# Nanobody recognition of an HMA domain

A protein surface that mixes nonpolar and charged side chains poses two problems at once. A binder must cover the nonpolar atoms closely, and it must do so without stripping water from polar groups that it cannot pair. The site on this target, an HMA domain-containing protein from Heyndrickxia, was of that kind, with leucines and an isoleucine set among amides, glutamates and lysines.

Target sequence: MENMTVYAKNATDPSQIQLIEHELKKMDGIERVLSDTNDGEIKIEFNPGQLTQREIITKMEELNVHLILEE

The starting binder was a nanobody (VHH) of 113 residues: DVQLVESGGGLVQPGGSLRLSCAASESISDIYAMAWYRQGPGEQRELVAVIISGDGTYYADSVKGRFTISRDNAKNMVYLLMSNLRPEDTAVYYCNRAFAEPWGQGTQVTVSS

A model of the two together, with the target as the first chain:
């Protein structure tokens, strides 16, 4: 299991954050998604044998969601 | 740039129905997600419904079961069918790509008790 922390630059409304969580949780290989609607921080736990960071970022970009990866 | 023109708003009694239309200036077939938003008097703009390419739809809890979003890619149209309208549904309704700016003029929906 790997973790990544991202910020959703353009999602400030609780319904928008819920949509992002919903779409992330549909991806095979996502174990947990925890979000903070106050600052747009999203913590994602995923299986690297099924899903890569790039695939997660690319999926969100299809929704026009611009993620900023925290290192 | 895709221009989006909302229409179909109006004055309606509680319990009534309206169908909103969103006409795009360009093809929307390549756009992954189209959405309806609304902003009521003195309120922040909120996401109402999303239609995702393929088959996915999402609705805000406040409208689930009452509103239906659809799209017609051949006509470059997105629709919002609103049923069982309530006074709290009174707002300017906007159509756009999900998570995108800028916003158009919107269409006013007024549900008068």
């Amino acid at each position: 299991m790997e973790n990544m922390t991202v910020y959703a630059k353009n999602a400030t409304d609780p319904s928008q954050i819920q949509l992002i969580e919903h779409e992330l949780k549909k991806m095979d290989g996502i174990e947990r998604v925890l979000s903070d609607t106050n600052d747009g921080e999203i913590k994602i736990e995923f299986n690297p044998g099924q899903l890569t960071q790039r695939e997660i970022i690319t999926k969100m970009e299809e929704l026009n969601v611009h993620l900023i990866l925290e290192e | 740039d895709v221009q989006l023109v909302e229409s179909g708003g109006g004055l309606v009694q509680p319990g009534g129905s309206l169908r909103l239309s969103c006409a795009a200036s360009e093809s929307i077939s390549d756009i992954y997600a189209m959405a309806w938003y609304r902003q009521g008097p003195g309120e922040q703009r909120e996401l109402v419904a999303v239609i995702i390419s393929g088959d996915g739809t999402y609705y805000a809890d406040s409208v689930k079961g009452r509103f239906t979003i659809s799209r017609d890619n051949a006509k470059n149209m997105v629709y919002l069918l609103m049923s069982n309208l309530r006074p709290e549904d009174t707002a300017v309704y906007y159509c756009n790509r999900a998570f995108a700016e800028p916003w158009g003029q919107g269409t006013q929906v007024t549900v008068s008790s």

All structures and effects described here were predicted by a model, and although plausible, none was verified by experiment. Residues are numbered sequentially along each chain, not by an antibody numbering scheme. Each variant was made from, and compared with, the best design so far, called the template.

## The starting interface

The target presented helical residues from S15 to K26 and from K59 to L63, together with loop residues N10 to D13, N64 and V65. In the binder's CDR3, F99 lay against target A11, Q16, L19, I20, N64 and V65, and its backbone hydrogen bonded to N10 and N64. The backbone of binder A98 also bonded to target N64.

In CDR1, Y32 hydrogen bonded to target K59 and rested on E62 and L63. In CDR2, V50 and Y58 covered target L19, Y58 bonded to Q18, and I52 touched L63. Framework residues Y37 and L47 met the target around S15 and Q16.

## CDR1 and CDR2 against the helices

The variant Y32M/I52Q/Y58F was predicted to destabilize binding. It removed the hydroxyls that had bonded to target K59 and Q18, and put a polar amide where isoleucine had touched target L63. The model could not place this variant reliably, and any of the three edits might have been responsible.

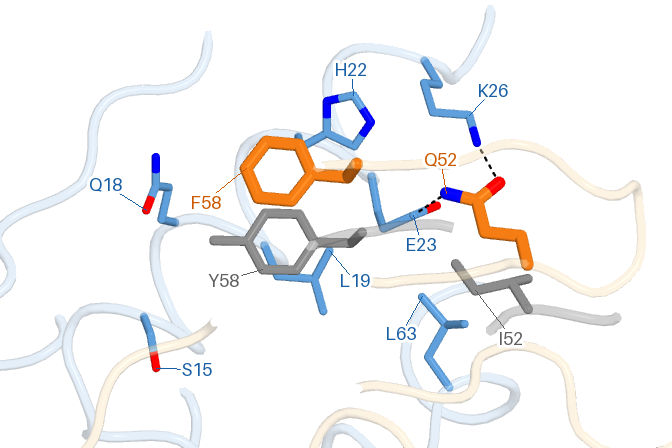
Binder edits Y58F and I52Q near target Q18, L19, H22 and L63, with old side chains gray, new ones orange and target residues blue. The close-ups each come from a single predicted structure, whose polar contacts are dashed; the description keeps to bonds found in a majority of the models.

Introducing Y58F/A98P/E101G left predicted binding about the same. F58 lost the hydrogen bond to target Q18 but lay against Q18, L19 and H22. The backbone at binder position 98 bonded to target Q16 in place of N64, binder F99 gained contact with N10, and position 101 had no steady partner before or after. The hydroxyl at 58 thus seemed dispensable, at least in this combination. The template was kept.

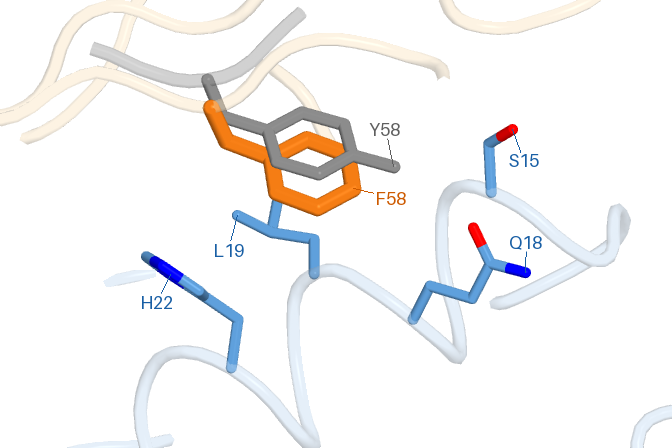
Binder edit Y58F beside target S15, Q18, L19 and H22.

## CDR3 and its surroundings

After A98P alone, the predicted affinity was lower. Alanine had bonded through its backbone to target N64, whereas the proline variant had no dependable pose. Proline restricts the backbone and lacks an amide hydrogen, which may have disturbed the loop. The accompanying edits in the previous variant apparently offset that cost, although the contacts did not show how.

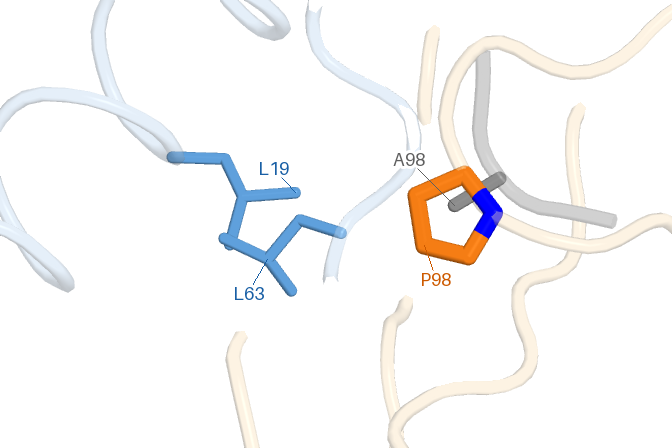
Binder edit A98P near target L19 and L63.

The edit A100L was computed to be unfavorable for binding. Binder A100 had only grazed target N64, and the leucine variant could not be positioned with confidence. A sparsely contacted position evidently did not guarantee useful room for a larger side chain.

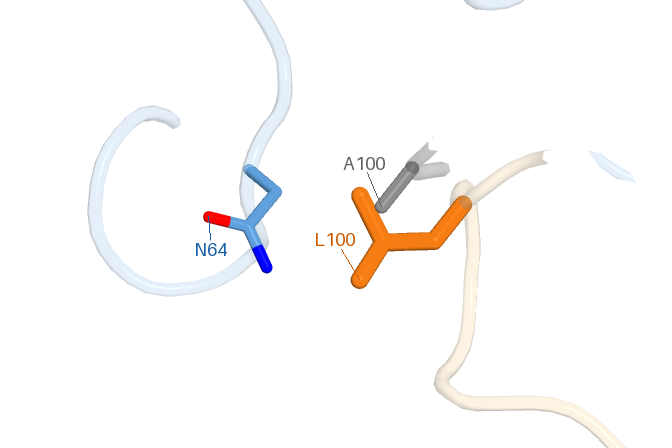
Binder edit A100L beside target N64.

Introducing F99L lowered predicted binding. Phenylalanine had spanned the patch from target A11 and I20 to V65, and no clear binding mode emerged with leucine. Because both residues are nonpolar, the result suggested that hydrophobicity alone was not enough here.

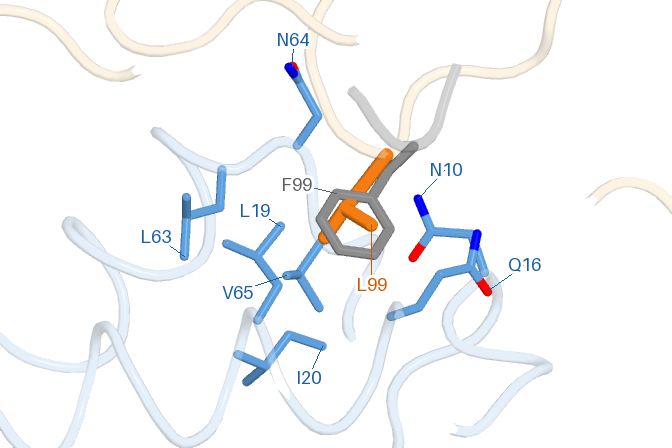
Binder edit F99L among target Q16, L19, I20, N64 and V65.

After S29L/I52M/A98V, the expected affinity was about the same. Binder S29 had lacked a steady partner, I52 had touched target L63, and A98 had bonded to N64. The variant's pose was uncertain, so this was weak evidence that the larger side chains fitted, and the template stayed unchanged.

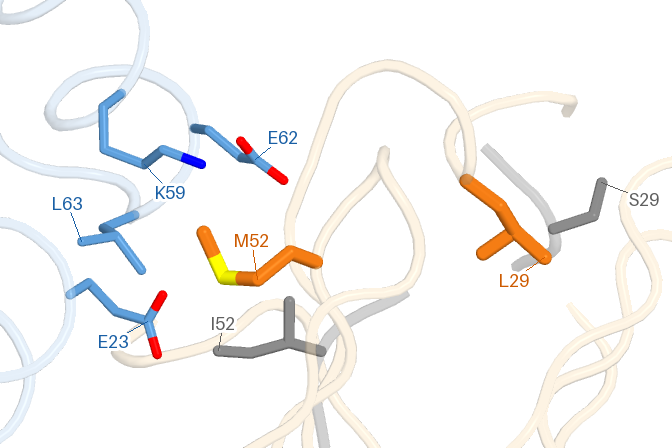
Binder edits I52M and S29L with target E23, K59, E62 and L63.

The edit F99W was destabilizing for the modelled complex. Tryptophan preserved aromatic character but added bulk where phenylalanine already met six target residues. Crowding was a reasonable explanation, though there was no trustworthy pose to confirm it.

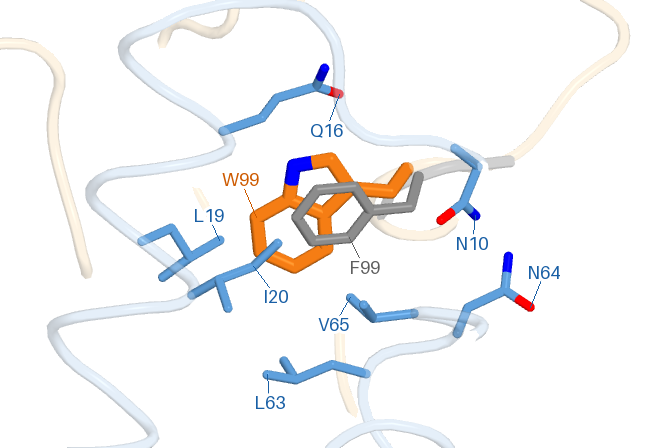
Binder edit F99W, superimposed on the template's pose, among target Q16, L19, I20 and V65.

## The polar rim

Introducing Y58R reduced predicted binding. Tyrosine had bonded to target Q18 while covering L19, and the arginine variant found no well-defined position. A long, flexible, charged side chain may have been a poor cover for that leucine, even with target E23 in the vicinity.

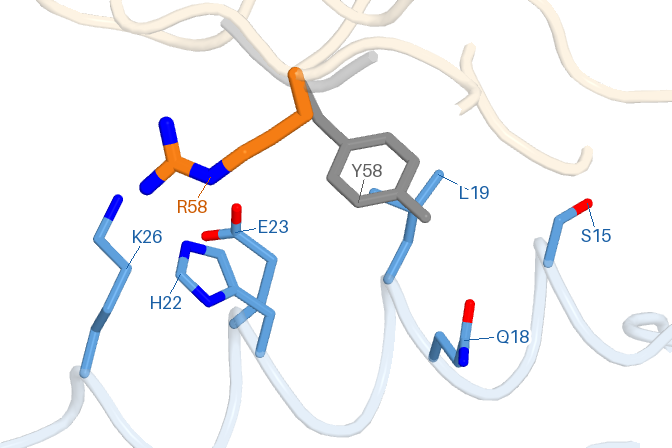
Binder edit Y58R near target Q18, L19, H22 and E23.

After Y32K, the predicted affinity was higher, and this variant became the template. The local contacts did not explain the gain: lysine kept the contact with target L63, but lost the hydrogen bond to K59 and placed a like charge near it. Elsewhere, binder D55 formed a salt bridge with target K26, while also approaching the like-charged E23, and binder R97 settled against target N64. The benefit may therefore have come from adjustments across the interface.

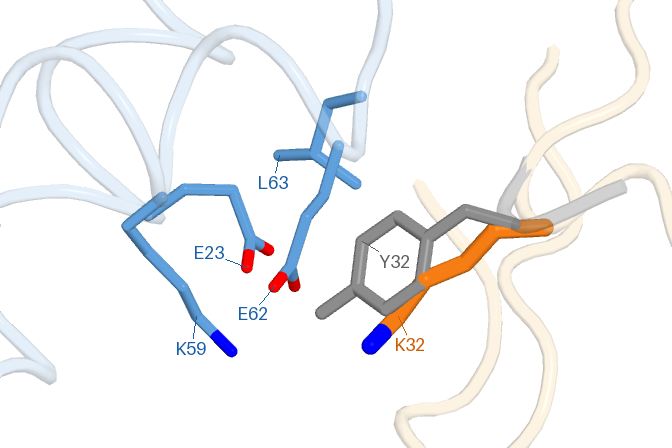
Binder edit Y32K with target E23, K59, E62 and L63.

## The central patch and its flanking loops

The variant I52L/Y58W/F99G was predicted to be strongly destabilizing. In the new template, binder I52 only brushed the target, Y58 lay on target Q18, L19 and H22, and F99 still covered the central patch. Glycine removed that cover entirely, a plausible cause, but the other two edits and the unresolved pose prevented a firm assignment.

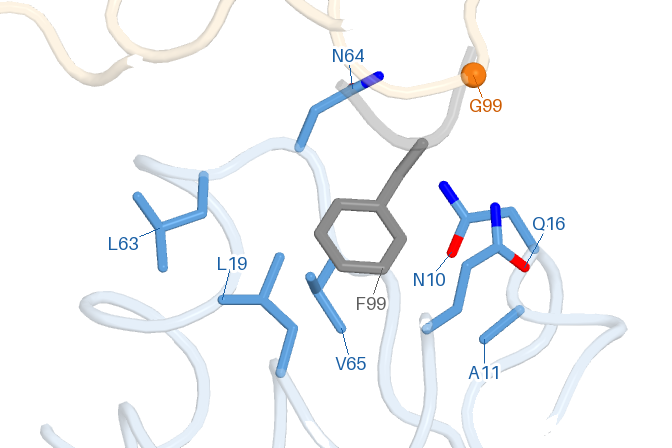
Binder edit F99G, superimposed on the template's pose, near target A11, Q16, L19 and V65.

Introducing K32N/F99L/A100L sharply lowered predicted binding. It replaced the lysine that touched target L63 with a shorter amide, and combined two CDR3 edits that had each been unfavorable in the starting design. No reliable pose remained, and nothing suggested that the two leucines compensated for one another.

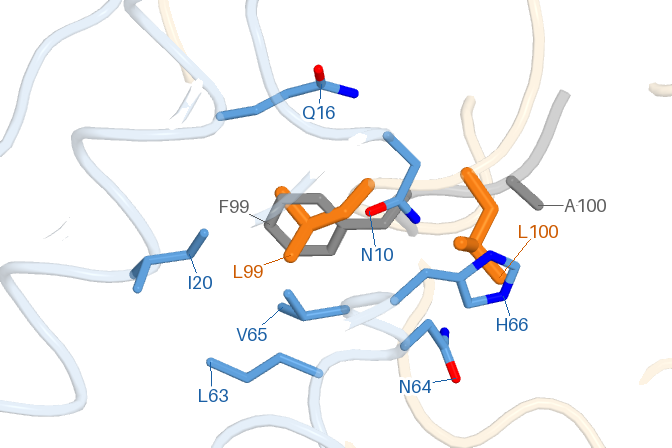
Binder edits F99L and A100L near target Q16, I20, N64 and V65.

After F99N, the computed affinity was much lower. The edit put a small amide where a ring had contacted target A11, L19, I20 and V65. The model gave no settled pose, but burying a polar group against these side chains would be expected to cost hydration with little return.

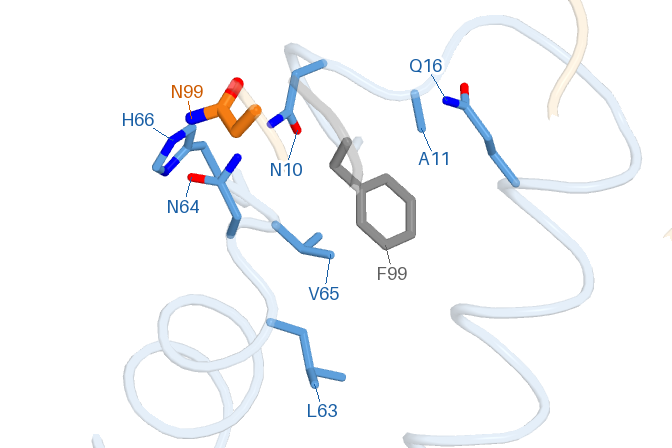
Binder edit F99N, superimposed on the template's pose, near target A11, Q16, N64 and V65.

The variant K32Y/I52M/S53R was computed to be strongly unfavorable for binding. It undid the helpful lysine edit, altered the lightly engaged I52, and added a charge at binder position 53, which had lacked a steady contact. The reversion probably contributed, but without a credible pose the size of the loss went unexplained.

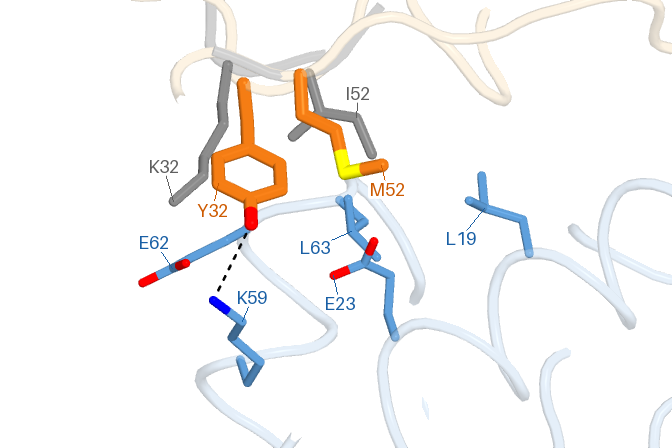
Binder edits K32Y and I52M with target L19, E23, K59, E62 and L63.

Introducing K32Q/I52V/Y58T weakened predicted binding. Glutamine removed the like charge near target K59, valine shortened a side chain that scarcely reached the target, and threonine gave up the ring that lay on Q18, L19 and H22. The pose was uncertain, and relieving the apparent repulsion had not been enough to improve this combination.

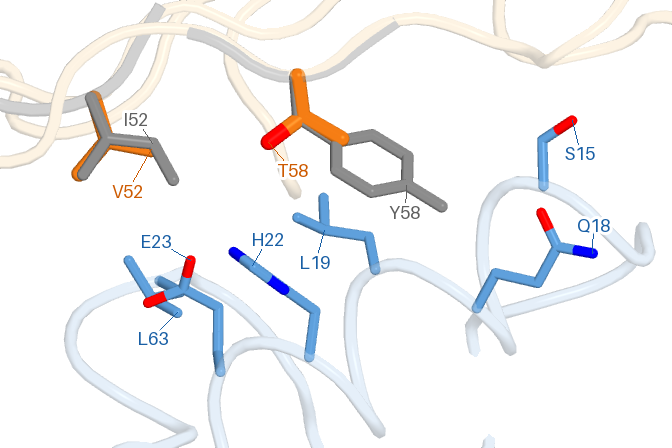
Binder edits Y58T and I52V, superimposed on the template's pose, near target Q18, L19, H22 and L63.

After K32R/Y58S/F99V, the predicted affinity was much higher, and this variant became the template. The binder shifted on the target. R32 rested on target E62, without the close approach to K59. S58 exchanged the bond to target Q18 for hydrogen bonds to H22 and E23, and touched K26. V99 no longer contacted target L19 but still met A11, Q16, I20 and V65, while its backbone bonded to N10, N64 and the backbone of L63.

In the shifted pose, binder A33 reached target L63, and Y37 gained contacts with S15 and L19. Binder L47 left target Q16, and D55 moved away from both E23 and K26. The smaller residues at 58 and 99 may have allowed this reseating, but no edit was tested alone, so the gain belonged to the set.

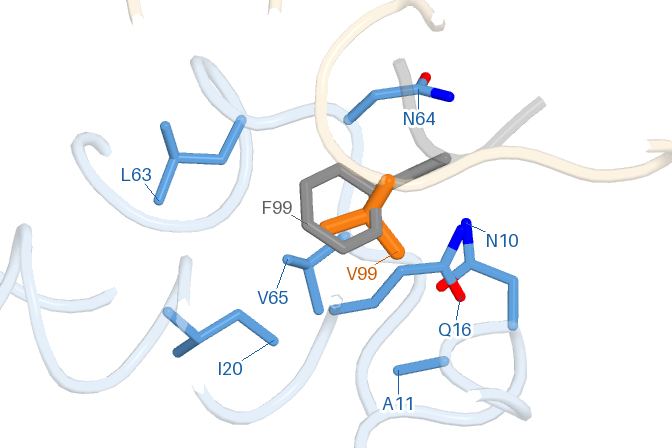
Binder edit F99V among target N10, A11, Q16, I20, L63, N64 and V65.

The edit A98L was predicted to be strongly destabilizing for binding. In this template, binder A98 sat against both target L19 and L63. The leucine variant could not be placed convincingly, probably because a space suited to a methyl group could not accept three more carbons.

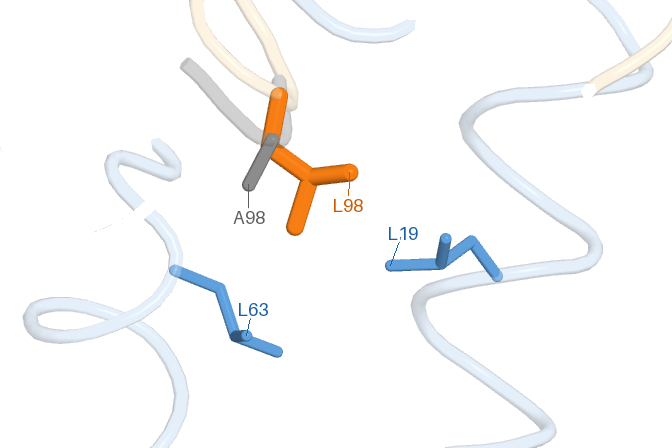
Binder edit A98L next to target L19 and L63.

## The assembled interface

The best design carried Y32R/Y58S/F99V relative to the start. Its predicted binding was far better, although confidence in the modelled interface was only moderate.

Final sequence: DVQLVESGGGLVQPGGSLRLSCAASESISDIRAMAWYRQGPGEQRELVAVIISGDGTSYADSVKGRFTISRDNAKNMVYLLMSNLRPEDTAVYYCNRAVAEPWGQGTQVTVSS

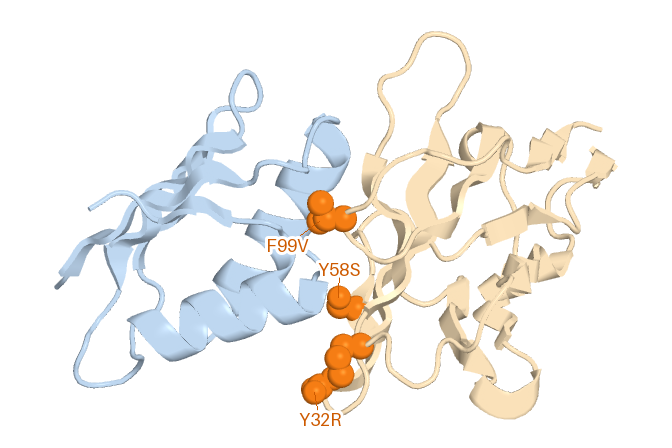
The whole final complex, with the target pale blue, the binder pale orange and the side chains that differ from the start as orange spheres.

## What the target asks of a binder

The predictions favored a closely fitted nonpolar center. Target L19 and L63 were covered by binder A33, Y37, L47, V50, I52 and A98, while position 99 met target A11, I20 and V65 and anchored CDR3 through backbone hydrogen bonds. That position suited phenylalanine in the original pose and valine in the shifted one, alongside R32 and S58. Alanine remained the best-supported choice at 98 and 100.

At the rim, the predictions favored polar partners: lysine or arginine at binder position 32 near target E62 and L63, and, in the shifted pose, serine at 58 bonding to target H22 and E23. Salt bridges from binder R45 to target D13 and from binder D55 to target K59 bordered the final interface, although neither was tested directly.

The predictions argued against leucine at 98 or 100, proline alone at 98, arginine at 58, and leucine, tryptophan or asparagine at 99. Overall, they favored a compact CDR3 with its backbone free to pair with the target's loops, and side chains chosen together to suit one pose.